# Editing an antibody against CopC

CopC is a bacterial copper resistance protein, and this one comes from the Hyphomicrobiales.

Target sequence: MLRVFSVMVGASLLVSTALAHSSKEGTMPEDGAVLEVAPAEISILFDEAATLTRVALTHSHGDVSDETRLDAPRDATDAATLEAPDLGPGTYTVDWRALSSDGHPVNGSFSYTVTGD

The site spanned strand segments at Glu25 to Met28, Ser43 to Phe46 and around Ala79, along with neighboring loops. The binder was an antibody Fv.

Starting design: VH: EVQLQESGPSLVKPSQTLSLTCSVTGDSVTSRGWSWIRKFPGNKLEYMGYITINGLTYYHPSLKSRISITRDTSKNQHYLQLSSVTTEDTATYYCANKKGEYWGEGTLVTVSA VL: DIVLTQSPATLSVTPGDSVSLSCRASQSVGDKLHWYQQKSHESPRLLIKYASTLESGIPSRFSGSGSGTDFTLSINSVETEDFGMYFCQQRDGFQPTFGGGTKLEIK

This is the structural model for those sequences.
């Protein structure tokens, strides 16, 4: 069976800055956090109720980068918690997209670094 | 229009648990995030914590060991419990939606022996 | 904790004066800074959200500006109904905080 190549640098995110108030008020881990152990969950706090439509996690270590799509709740909420994989040391970048309750698309990004032991 | 009303005791003894109710009319208690804020003598405001639409709670770190915010969908109410109170917990307590668009009238709670 | 420092603590003015109230954050909060008014024996009232957006029903003599760490609430031609306390609030993250307030009083 032929293998499809599996290493690609992350997708371009289209950000509509003309419509975007940042609807994110915070994340856990905080953007730029440095952790010894990968968290089992990540959280996004919204200032407006929103429904997540896509969450992608990109793990980078050295020259290697992999993207994983995370399962997200489909209900409108002002805070979302998602299971996150432990992919070892490296930089985890989370890119997310949502629809606010008034129908505006919103998006954001945050990252954290896992050092390992 | 959304309206909020606090209720509960006006006097609580030290070491007891302060329990307050916020009654919500004009919207479902599950359609918004809700917060508790208190105003100390001297006009200092403290954001105590909030409960999200999906029931997650976030608390001020100094209160985390003794605060609980909950809700009851059938009564359309949300609640504050603050355990082990001292005279330093004397304040006017407000319920509000998380974004601060709607506030209750506030209720003064005095902690005194 | 993100500390919000409001100045001045008290501002004495005559109706018709224009004033500016300052709020400074201990770290950047982007545009996630909101302003409230509280008159005696009333609950807080949201005036300005996201640094500069006027809340529905608030008179246009109120305006807000700033981003990051330095924010200003301006009142153009103060009216007698405007006297009272003014608080800034940040909601950048999971722990909102309030400033210490500015008392706007009649001279």
């Amino acid at each position: 069976m032929l293998r499809v190549f599996s290493v690609m640098v992350g997708a371009s995110l289209l950000v509509s800055t003309a419509l975007a108030h940042s609807s994110k008020e915070g994340t856990m881990p905080e953007d730029g956090a440095v952790l010894e152990v990968a968290p089992a969950e990540i959280s996004i706090l919204f200032d407006e109720a929103a429904t997540l439509t896509r969450v992608a996690l990109t793990h980078s270590h050295g020259d290697v980068s992999d993207e994983t799509r995370l399962d997200a709740p489909r209900d409108a909420t002002d805070a979302a918690t998602l299971e996150a994989p432990d992919l070892g040391p490296g930089t985890y970048t989370v890119d997310w997209r949502a629809l606010s309750s008034d129908g505006h698309p919103v998006n954001g990004s945050f990252s954290y670094t896992v050092t390992g032991d | 229009e959304v309206q909020l009303q606090e209720s509960g005791p006006s006097l609580v003894k030290p070491s007891q648990t302060l329990s307050l109710t916020c009654s919500v009319t004009g919207d479902s208690v599950t359609s918004r995030g809700w917060s508790w804020i208190r105003k100390f003598p001297g006009n200092k405001l403290e954001y105590m914590g909030y409960i999200t639409i999906n029931g997650l709670t976030y608390y001020h770190p100094s209160l985390k060991s003794r605060i609980s915010i909950t809700r009851d969908t059938s009564k359309n109410q949300h609640y504050l419990q603050l355990s082990s109170v001292t005279t330093e917990d004397t304040a006017t307590y407000y319920c509000a939606n998380k974004k601060g668009e709607y506030w209750g009238e506030g209720t003064l709670v005095t902690v005194s022996a | 904790d993100i500390v919000l420092t409001q100045s001045p603590a008290t501002l004495s003015v005559t109706p018709g004066d224009s004033v500016s109230l300052s709020c400074r954050a201990s770290q950047s909060v982007g545009d996630k800074l909101h302003w409230y008014q509280q008159k005696s024996h009333e609950s807080p009232r949201l005036l300005i959200k996201y640094a500069s957006t006027l809340e529905s029903g608030i008179p246009s003599r109120f305006s807000g500006s700033g981003s990051g760490t330095d924010f200003t609430l301006s009142i153009n031609s103060v009216e007698t109904e405007d006297f009272g306390m003014y608080f800034c609030q940040q909601r950048d993250g999971f722990q909102p905080t309030f400033g210490g307030g500015t008392k706007l009083e009649i001279k």

All structures here were predicted, and every verdict on binding was computed from them rather than measured. Numbering runs sequentially along each chain. Binder residues are marked VH or VL, and unmarked ones belong to CopC. Each round applied script-chosen swaps to the incumbent, the best design so far.

## Round 1: VH I53L, VL Y50F and VL R91Y

Consider VH I53L with VL Y50F and R91Y: predicted affinity fell far below that of the starting design. VH Ile53 had rested against Thr77 and Asp78, VL Tyr50 had grazed Glu25 and Asp47, and VL Arg91 had formed a salt bridge with Glu25. Losing that charge pair plausibly hurt, but the variant had no reliable pose to inspect.

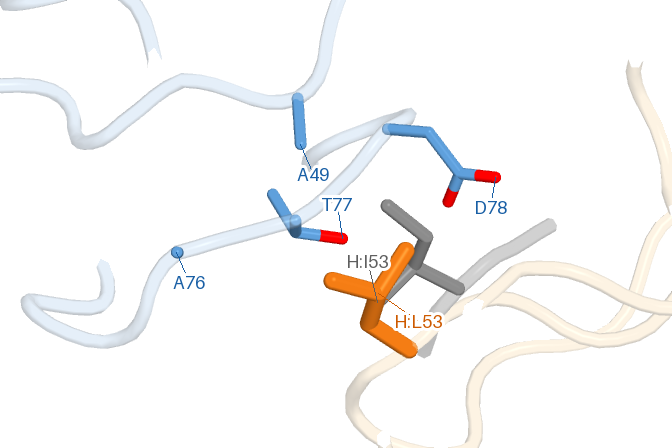
VH I53L beside Thr77 and Asp78, with the old side chain gray, the new one orange and target residues blue. Throughout, dashed lines are the polar contacts of just the one model drawn; the discussion ignores those that don't recur across predictions.

## Round 2: VH L56D and K99R

Carrying VH L56D and K99R, the binder was predicted to be much weaker than the incumbent. VH Leu56 had only brushed Ala79 and Thr81, while VH Lys99 had paired with Glu48. No dependable pose emerged. Arginine preserves the positive charge, so the aspartate, added near an acidic surface, was the likelier culprit.

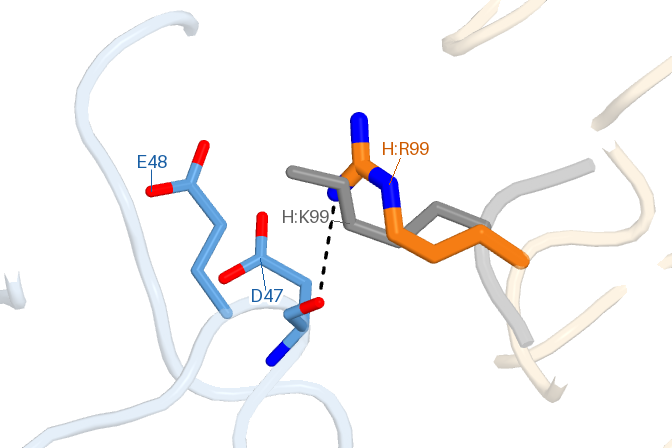
VH K99R with Asp47 and Glu48.

## Round 3: VH I53L, VL Y50F and VL R91P

With VH I53L plus VL Y50F and R91P, the modelled association deteriorated sharply. Like tyrosine in round 1, proline could not replace the salt bridge from VL Arg91 to Glu25, and the pose was again uncertain. Both rounds shared the other two swaps, so the blame could not be assigned.

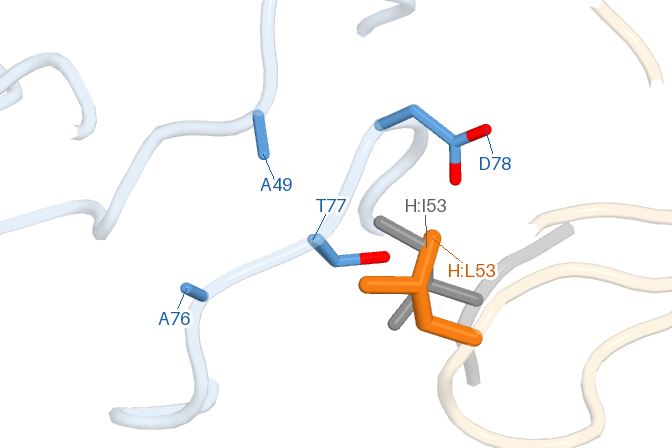
VH I53L among Ala49, Ala76, Thr77 and Asp78.

## Round 4: VL Y50F, G93S and F94R

The VL Y50F, G93S and F94R variant was a far weaker binder in the predictions. VL Gly93 had made a backbone hydrogen bond with Glu25, and VL Phe94 had lain across Gly26, Thr27, Met28, Ser43 and Leu45. A flexible, charged arginine probably suited that uncharged patch poorly, though no trustworthy pose was available to check.

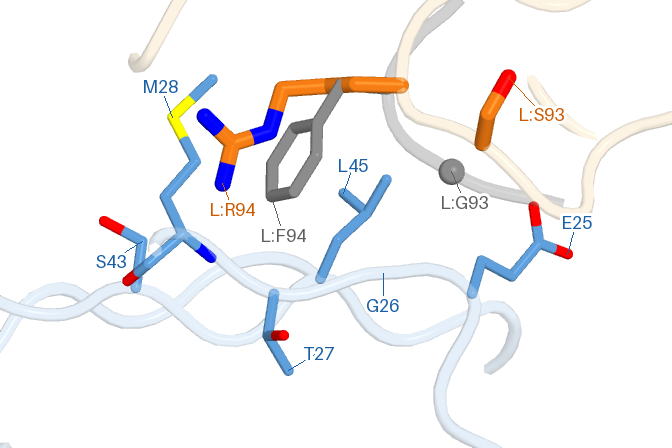
VL F94R and G93S laid onto the earlier pose, near Glu25, Met28 and Leu45.

## Round 5: VL D92E and F94Y

Consider VL D92E and F94Y, which lowered the computed affinity greatly and left no credible pose. Both swaps were conservative. VL Asp92 had hardly reached Glu25, but a longer acid could have brought like charges closer. Alternatively, the patch beneath VL Phe94 may have had no room for a hydroxyl.

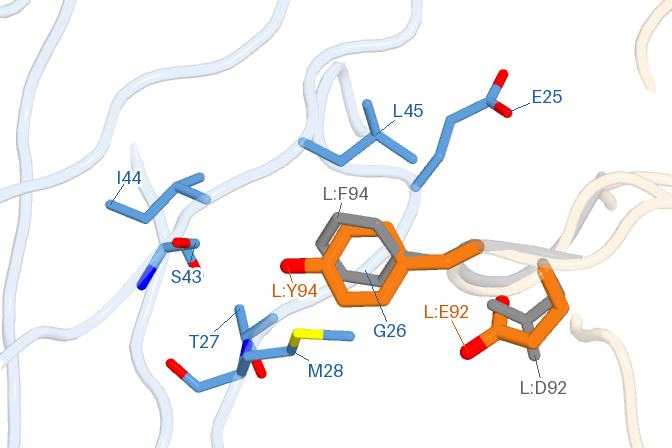
VL F94Y and D92E laid onto the earlier pose, near Glu25, Met28 and Leu45.

## Round 6: VH K98R and VL G93S

Carrying VH K98R and VL G93S, the binder was predicted to be stronger, and it became the incumbent. VH Lys98 had engaged only Asp78. Arginine bridged both Asp78 and Glu25, leaned on Leu45 and hydrogen-bonded to the Phe46 backbone. Its broad guanidinium group can serve several partners at once, which may explain the gain.

VL Ser93 kept the backbone bond to Glu25, while VL Lys32 picked up the Ser22 backbone and VL Phe94 reached Ile44.

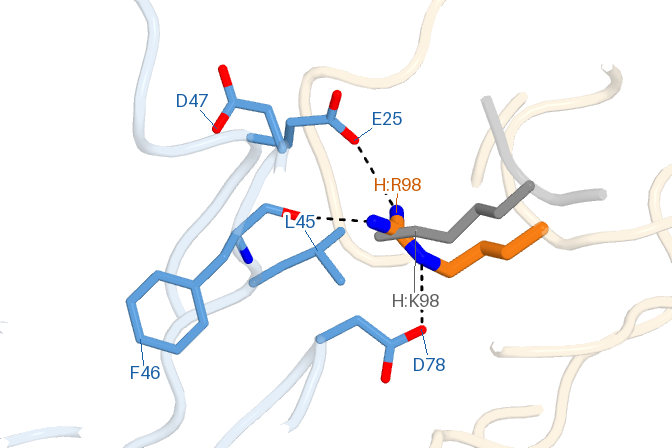
VH K98R with Glu25, Leu45, Phe46 and Asp78.

## Round 7: VH G33Y and Y50K

With VH G33Y and Y50K, the predicted association worsened drastically, and the binder could not be placed with confidence. VH Gly33 had sat just within reach of Asp78, where a bulky ring might not fit. VH Tyr50 had covered Leu45, a hydrophobic partner with little to offer lysine's charge.

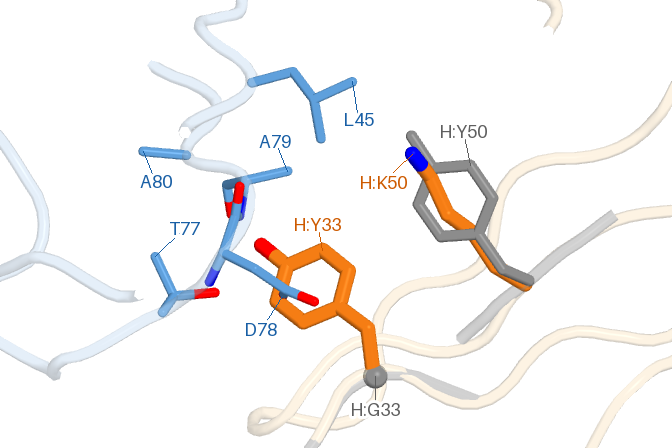
VH G33Y and Y50K laid onto the earlier pose, near Leu45 and Asp78.

## Round 8: VH L56Y and R98K

The VH L56Y and R98K variant was computed to bind more weakly than the incumbent. VH Tyr56 settled against Thr81, which leucine had only skimmed. VH Lys98 held Glu25 and the Phe46 backbone but lost arginine's Asp78 salt bridge and Leu45 packing, and VL Lys32 released Ser22. The losses apparently outweighed the added packing.

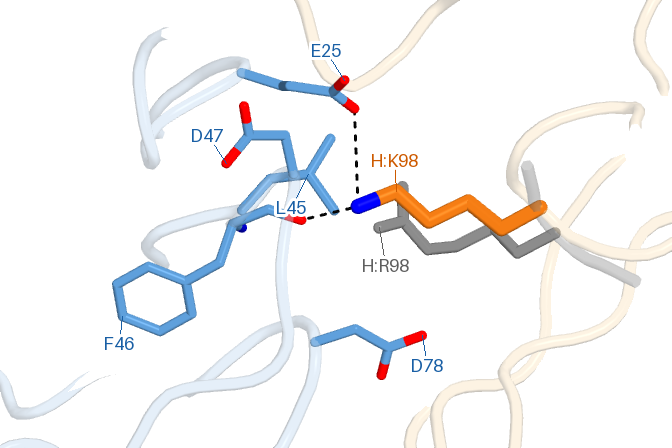
VH R98K with Glu25, Leu45, Phe46 and Asp78.

## Round 9: VH I53N and VL F94P

Consider VH I53N and VL F94P: expected affinity dropped steeply, with no convincing pose. Asparagine made the side chain against Thr77 and Asp78 polar, while proline removed the aromatic ring lying over Met28 and Leu45 and constrained the loop. Either could have undermined the fit.

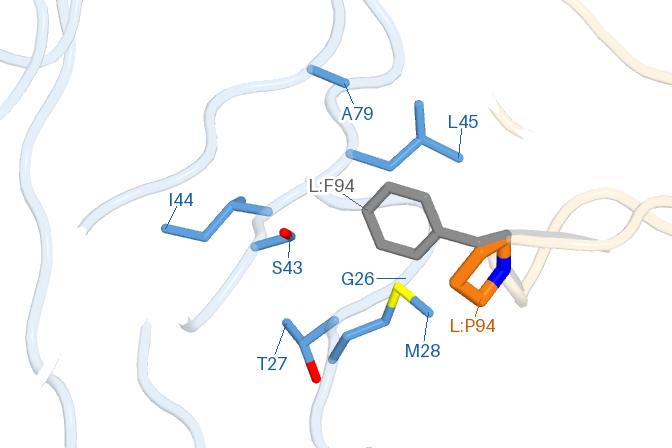
VL F94P laid onto the earlier pose, near Thr27, Met28 and Leu45.

## Round 10: VH Y58L and R98K

Carrying VH Y58L and R98K, the binder was probably weaker than the incumbent, according to the models. VH Leu58 lacked tyrosine's hydroxyl for bonding to Thr81 and merely grazed Leu45. VH Lys98 again bridged Glu25 but not Asp78. VL Tyr50 lost its packing against Asp47, and a new hydrogen bond from VL Asp31 to His21 did not seem to compensate.

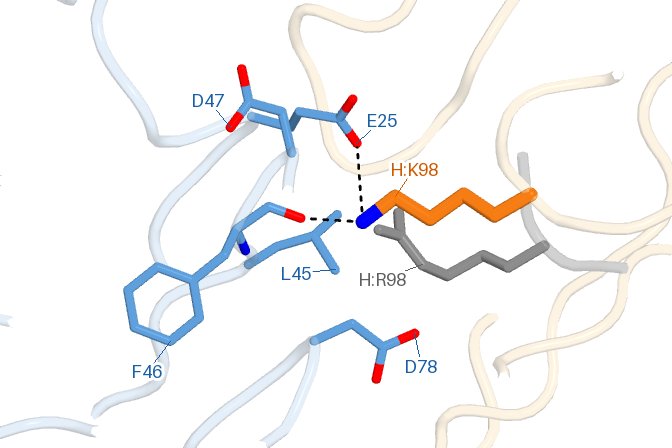
VH R98K with Glu25, Phe46 and Asp78.

## Round 11: VH L56R and K99R

With VH L56R and K99R, the modelled association improved, and both swaps were carried forward. Where leucine had made little contact, VH Arg56 packed against Thr81 and reached Glu41 for a salt bridge. VH Arg99 traded lysine's partner, Glu48, for Asp47. VH Ile53 gained Ala49, although contacts with Ser22 and Ile44 lapsed, as did VH Asn54's packing on Thr77.

Round 2 had combined the same VH K99R with an acid at VH 56. The contrast suggested that charge there mattered, though the incumbent had changed in between.

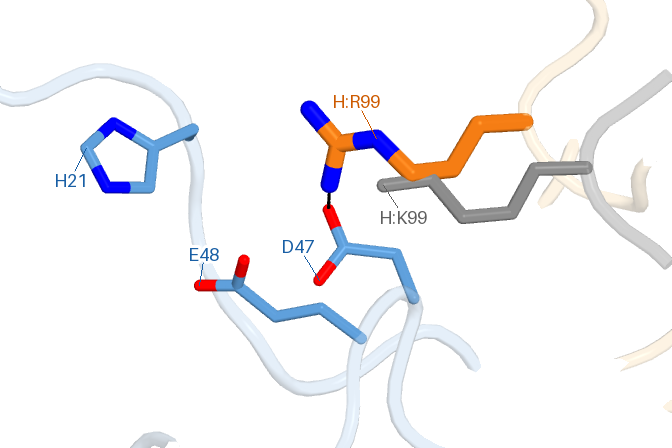
VH K99R with His21, Asp47 and Glu48.

## Round 12: VH R32H, I53S and Y58F

The VH R32H, I53S and Y58F variant was a weaker predicted binder. VH Ser53 added a hydrogen bond to Asp78 but gave up isoleucine's packing against Ala49, Thr77 and Asp78, probably a poor trade. VH His32 lost arginine's faint touch on Asp78, and VH Phe58 moved closer to Ala79. Elsewhere, VH Arg56 let go of Glu41 and Thr81.

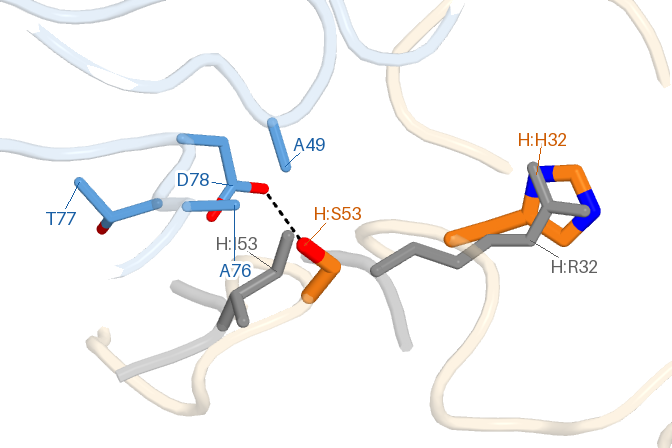
VH I53S and R32H near Ala49, Thr77 and Asp78.

## Round 13: VL Y50V, D92N and F94V

Consider VL Y50V, D92N and F94V, which cut the predicted affinity severely and gave no reliable pose. In this incumbent, VL Tyr50 had hydrogen-bonded to Asp47 and VL Asp92 had paired with Lys24. The swaps removed the hydroxyl and charge behind those contacts, and valine was probably too small to cover VL Phe94's patch.

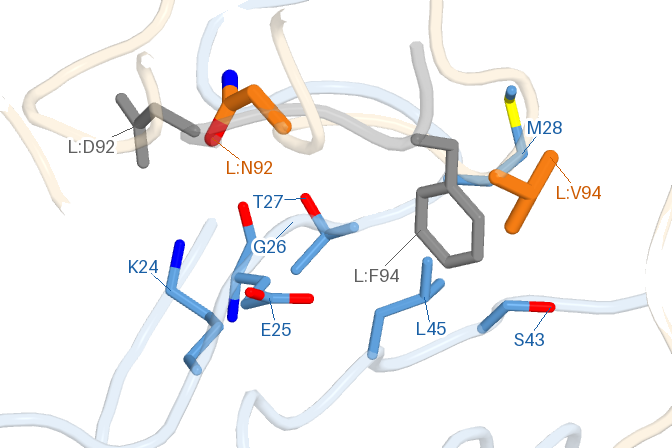
VL F94V and D92N near Lys24, Met28 and Leu45.

## Round 14: VH R98K and R99E

Carrying VH R98K and R99E, the binder was expected to be far weaker. VH Lys98 kept the Phe46 backbone bond but bridged neither Glu25 nor Asp78. VH Glu99 hardly touched Asp47, arginine's former partner, as like charges would suggest. VL Lys32 paired with Asp47 instead, apparently to little benefit, while VL Tyr50 lost its bond there.

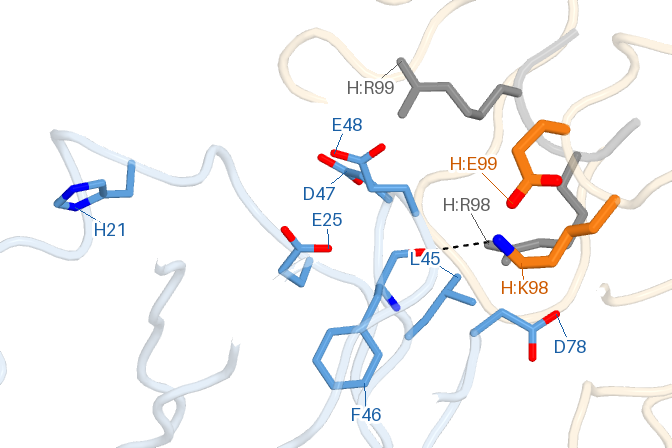
VH R98K and R99E with Glu25, Asp47, Glu48 and Asp78.

## Round 15: VH I53T and R98K

With VH I53T and R98K, the computed association deteriorated badly. VH Thr53 made extra hydrogen bonds to Asp78 but no longer packed against Ala49 or Thr77. VH Lys98 lost Asp78 and Leu45, and the salt bridge from VH Arg56 to Glu41 disappeared. The added hydrogen bonds seemed a poor substitute.

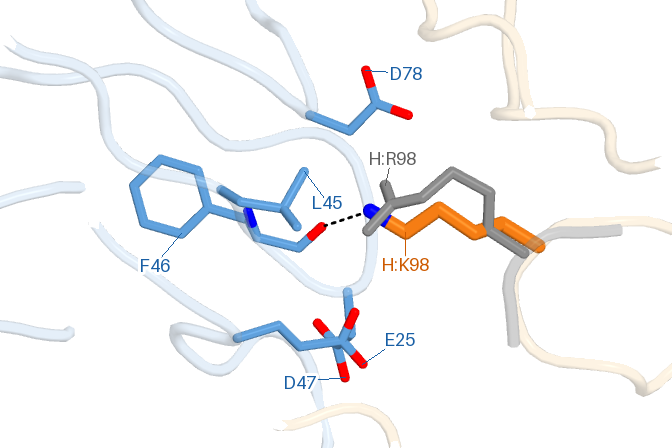
VH R98K with Glu25, Leu45, Asp47 and Asp78.

## Round 16: VH V29I, R32E and T52V

The VH V29I, R32E and T52V variant was a stronger predicted binder and took over as incumbent. VH Thr52 had packed against Ala79. Valine, similar in shape but nonpolar, covered Asp78 too. VH 29 made no steady contact before or after, and VH Glu32 only brushed Asp78, as arginine had.

Better packing may have helped, but with VH Arg99 losing its Asp47 salt bridge, the contacts did not fully explain the gain.

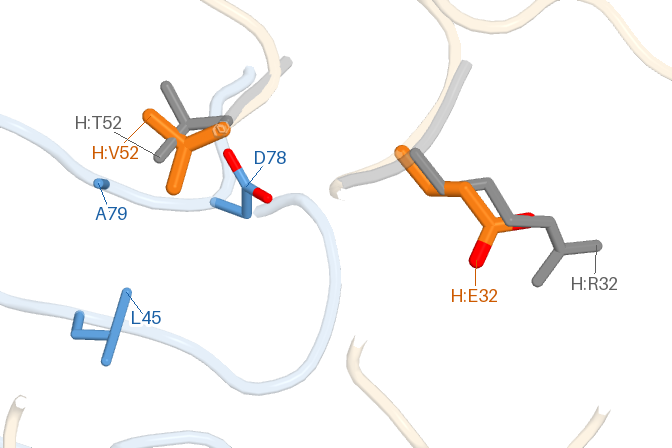
VH T52V and R32E near Leu45, Asp78 and Ala79.

## Round 17: VH V52I and R56D

Consider VH V52I and R56D, which lowered the modelled affinity. VH Ile52 touched Asp78 and Ala79 just as valine had. VH Asp56, however, lost arginine's hold on Glu41 and Thr81, plausibly because the two acids repelled each other. The pose shifted, and VH Ile53 slipped off Thr77.

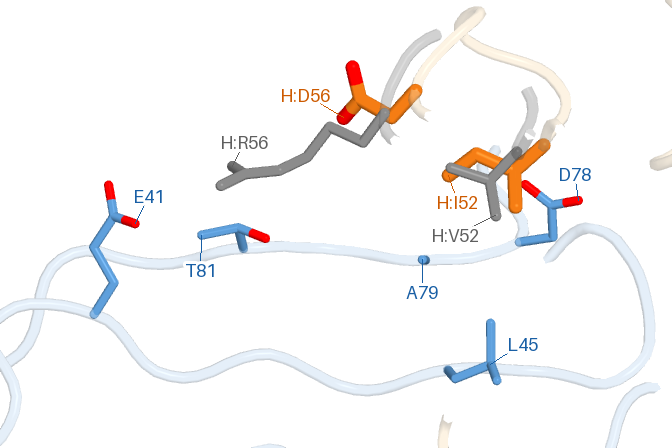
VH V52I and R56D with Glu41, Asp78, Ala79 and Thr81.

## Round 18: VH I53S and R98K

Carrying VH I53S and R98K, the binder was predicted to be much weaker. VH Ser53 again exchanged packing for a hydrogen bond to Asp78. VH Lys98 retained only the Glu25 salt bridge, giving up Leu45, Phe46 and Asp78. Loosening the grip on Asp78's surroundings from both positions probably compounded the damage.

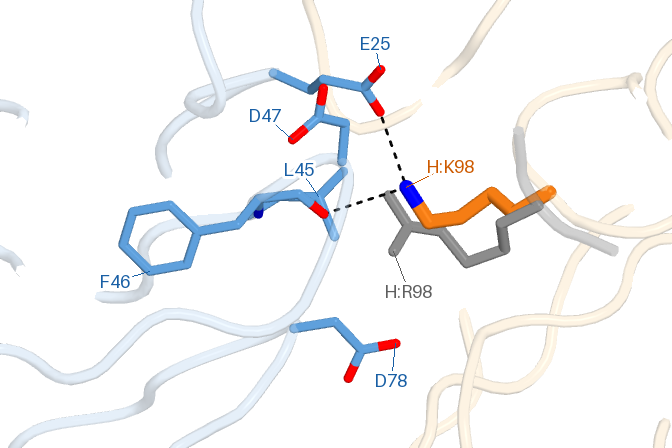
VH R98K with Glu25, Leu45, Phe46 and Asp78.

## The final design and what CopC wants

The round 16 design was the best overall, with a confidently modelled interface and far better predicted binding than the start. It carried VH V29I, R32E, T52V, L56R, K98R and K99R, plus VL G93S.

Final design: VH: EVQLQESGPSLVKPSQTLSLTCSVTGDSITSEGWSWIRKFPGNKLEYMGYIVINGRTYYHPSLKSRISITRDTSKNQHYLQLSSVTTEDTATYYCANRRGEYWGEGTLVTVSA VL: DIVLTQSPATLSVTPGDSVSLSCRASQSVGDKLHWYQQKSHESPRLLIKYASTLESGIPSRFSGSGSGTDFTLSINSVETEDFGMYFCQQRDSFQPTFGGGTKLEIK

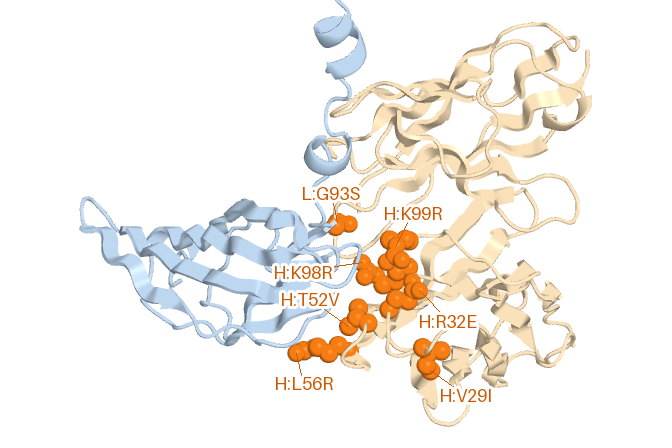
The final complex, with CopC pale blue, the binder pale orange and side chains that differ from the start as orange spheres.

No swap was tested alone, so these lessons are inferences. The predictions favored positive charges aimed at CopC's acids, most clearly arginine at VH 98, spanning Glu25 and Asp78. Every variant that returned it to lysine did worse. They also favored arginines at VH 56 by Glu41, VH 99 by Asp47 and VL 91 by Glu25, alongside VL Asp92 opposite Lys24 and VL Tyr50 bonding to Asp47.

For packing, the models preferred phenylalanine at VL 94 over Gly26 to Met28 and Leu45, tyrosine at VH 50 against Leu45, and valine and isoleucine at VH 52 and 53 along the Thr77 to Ala79 stretch.

The predictions argued against acids at VH 56 or 99, polar side chains at VH 53, bulk at VH 33 and every replacement tried for VL Phe94. Charge seemed to matter where a side chain directly faced a partner, since an acid was tolerated at the fringe position VH 32.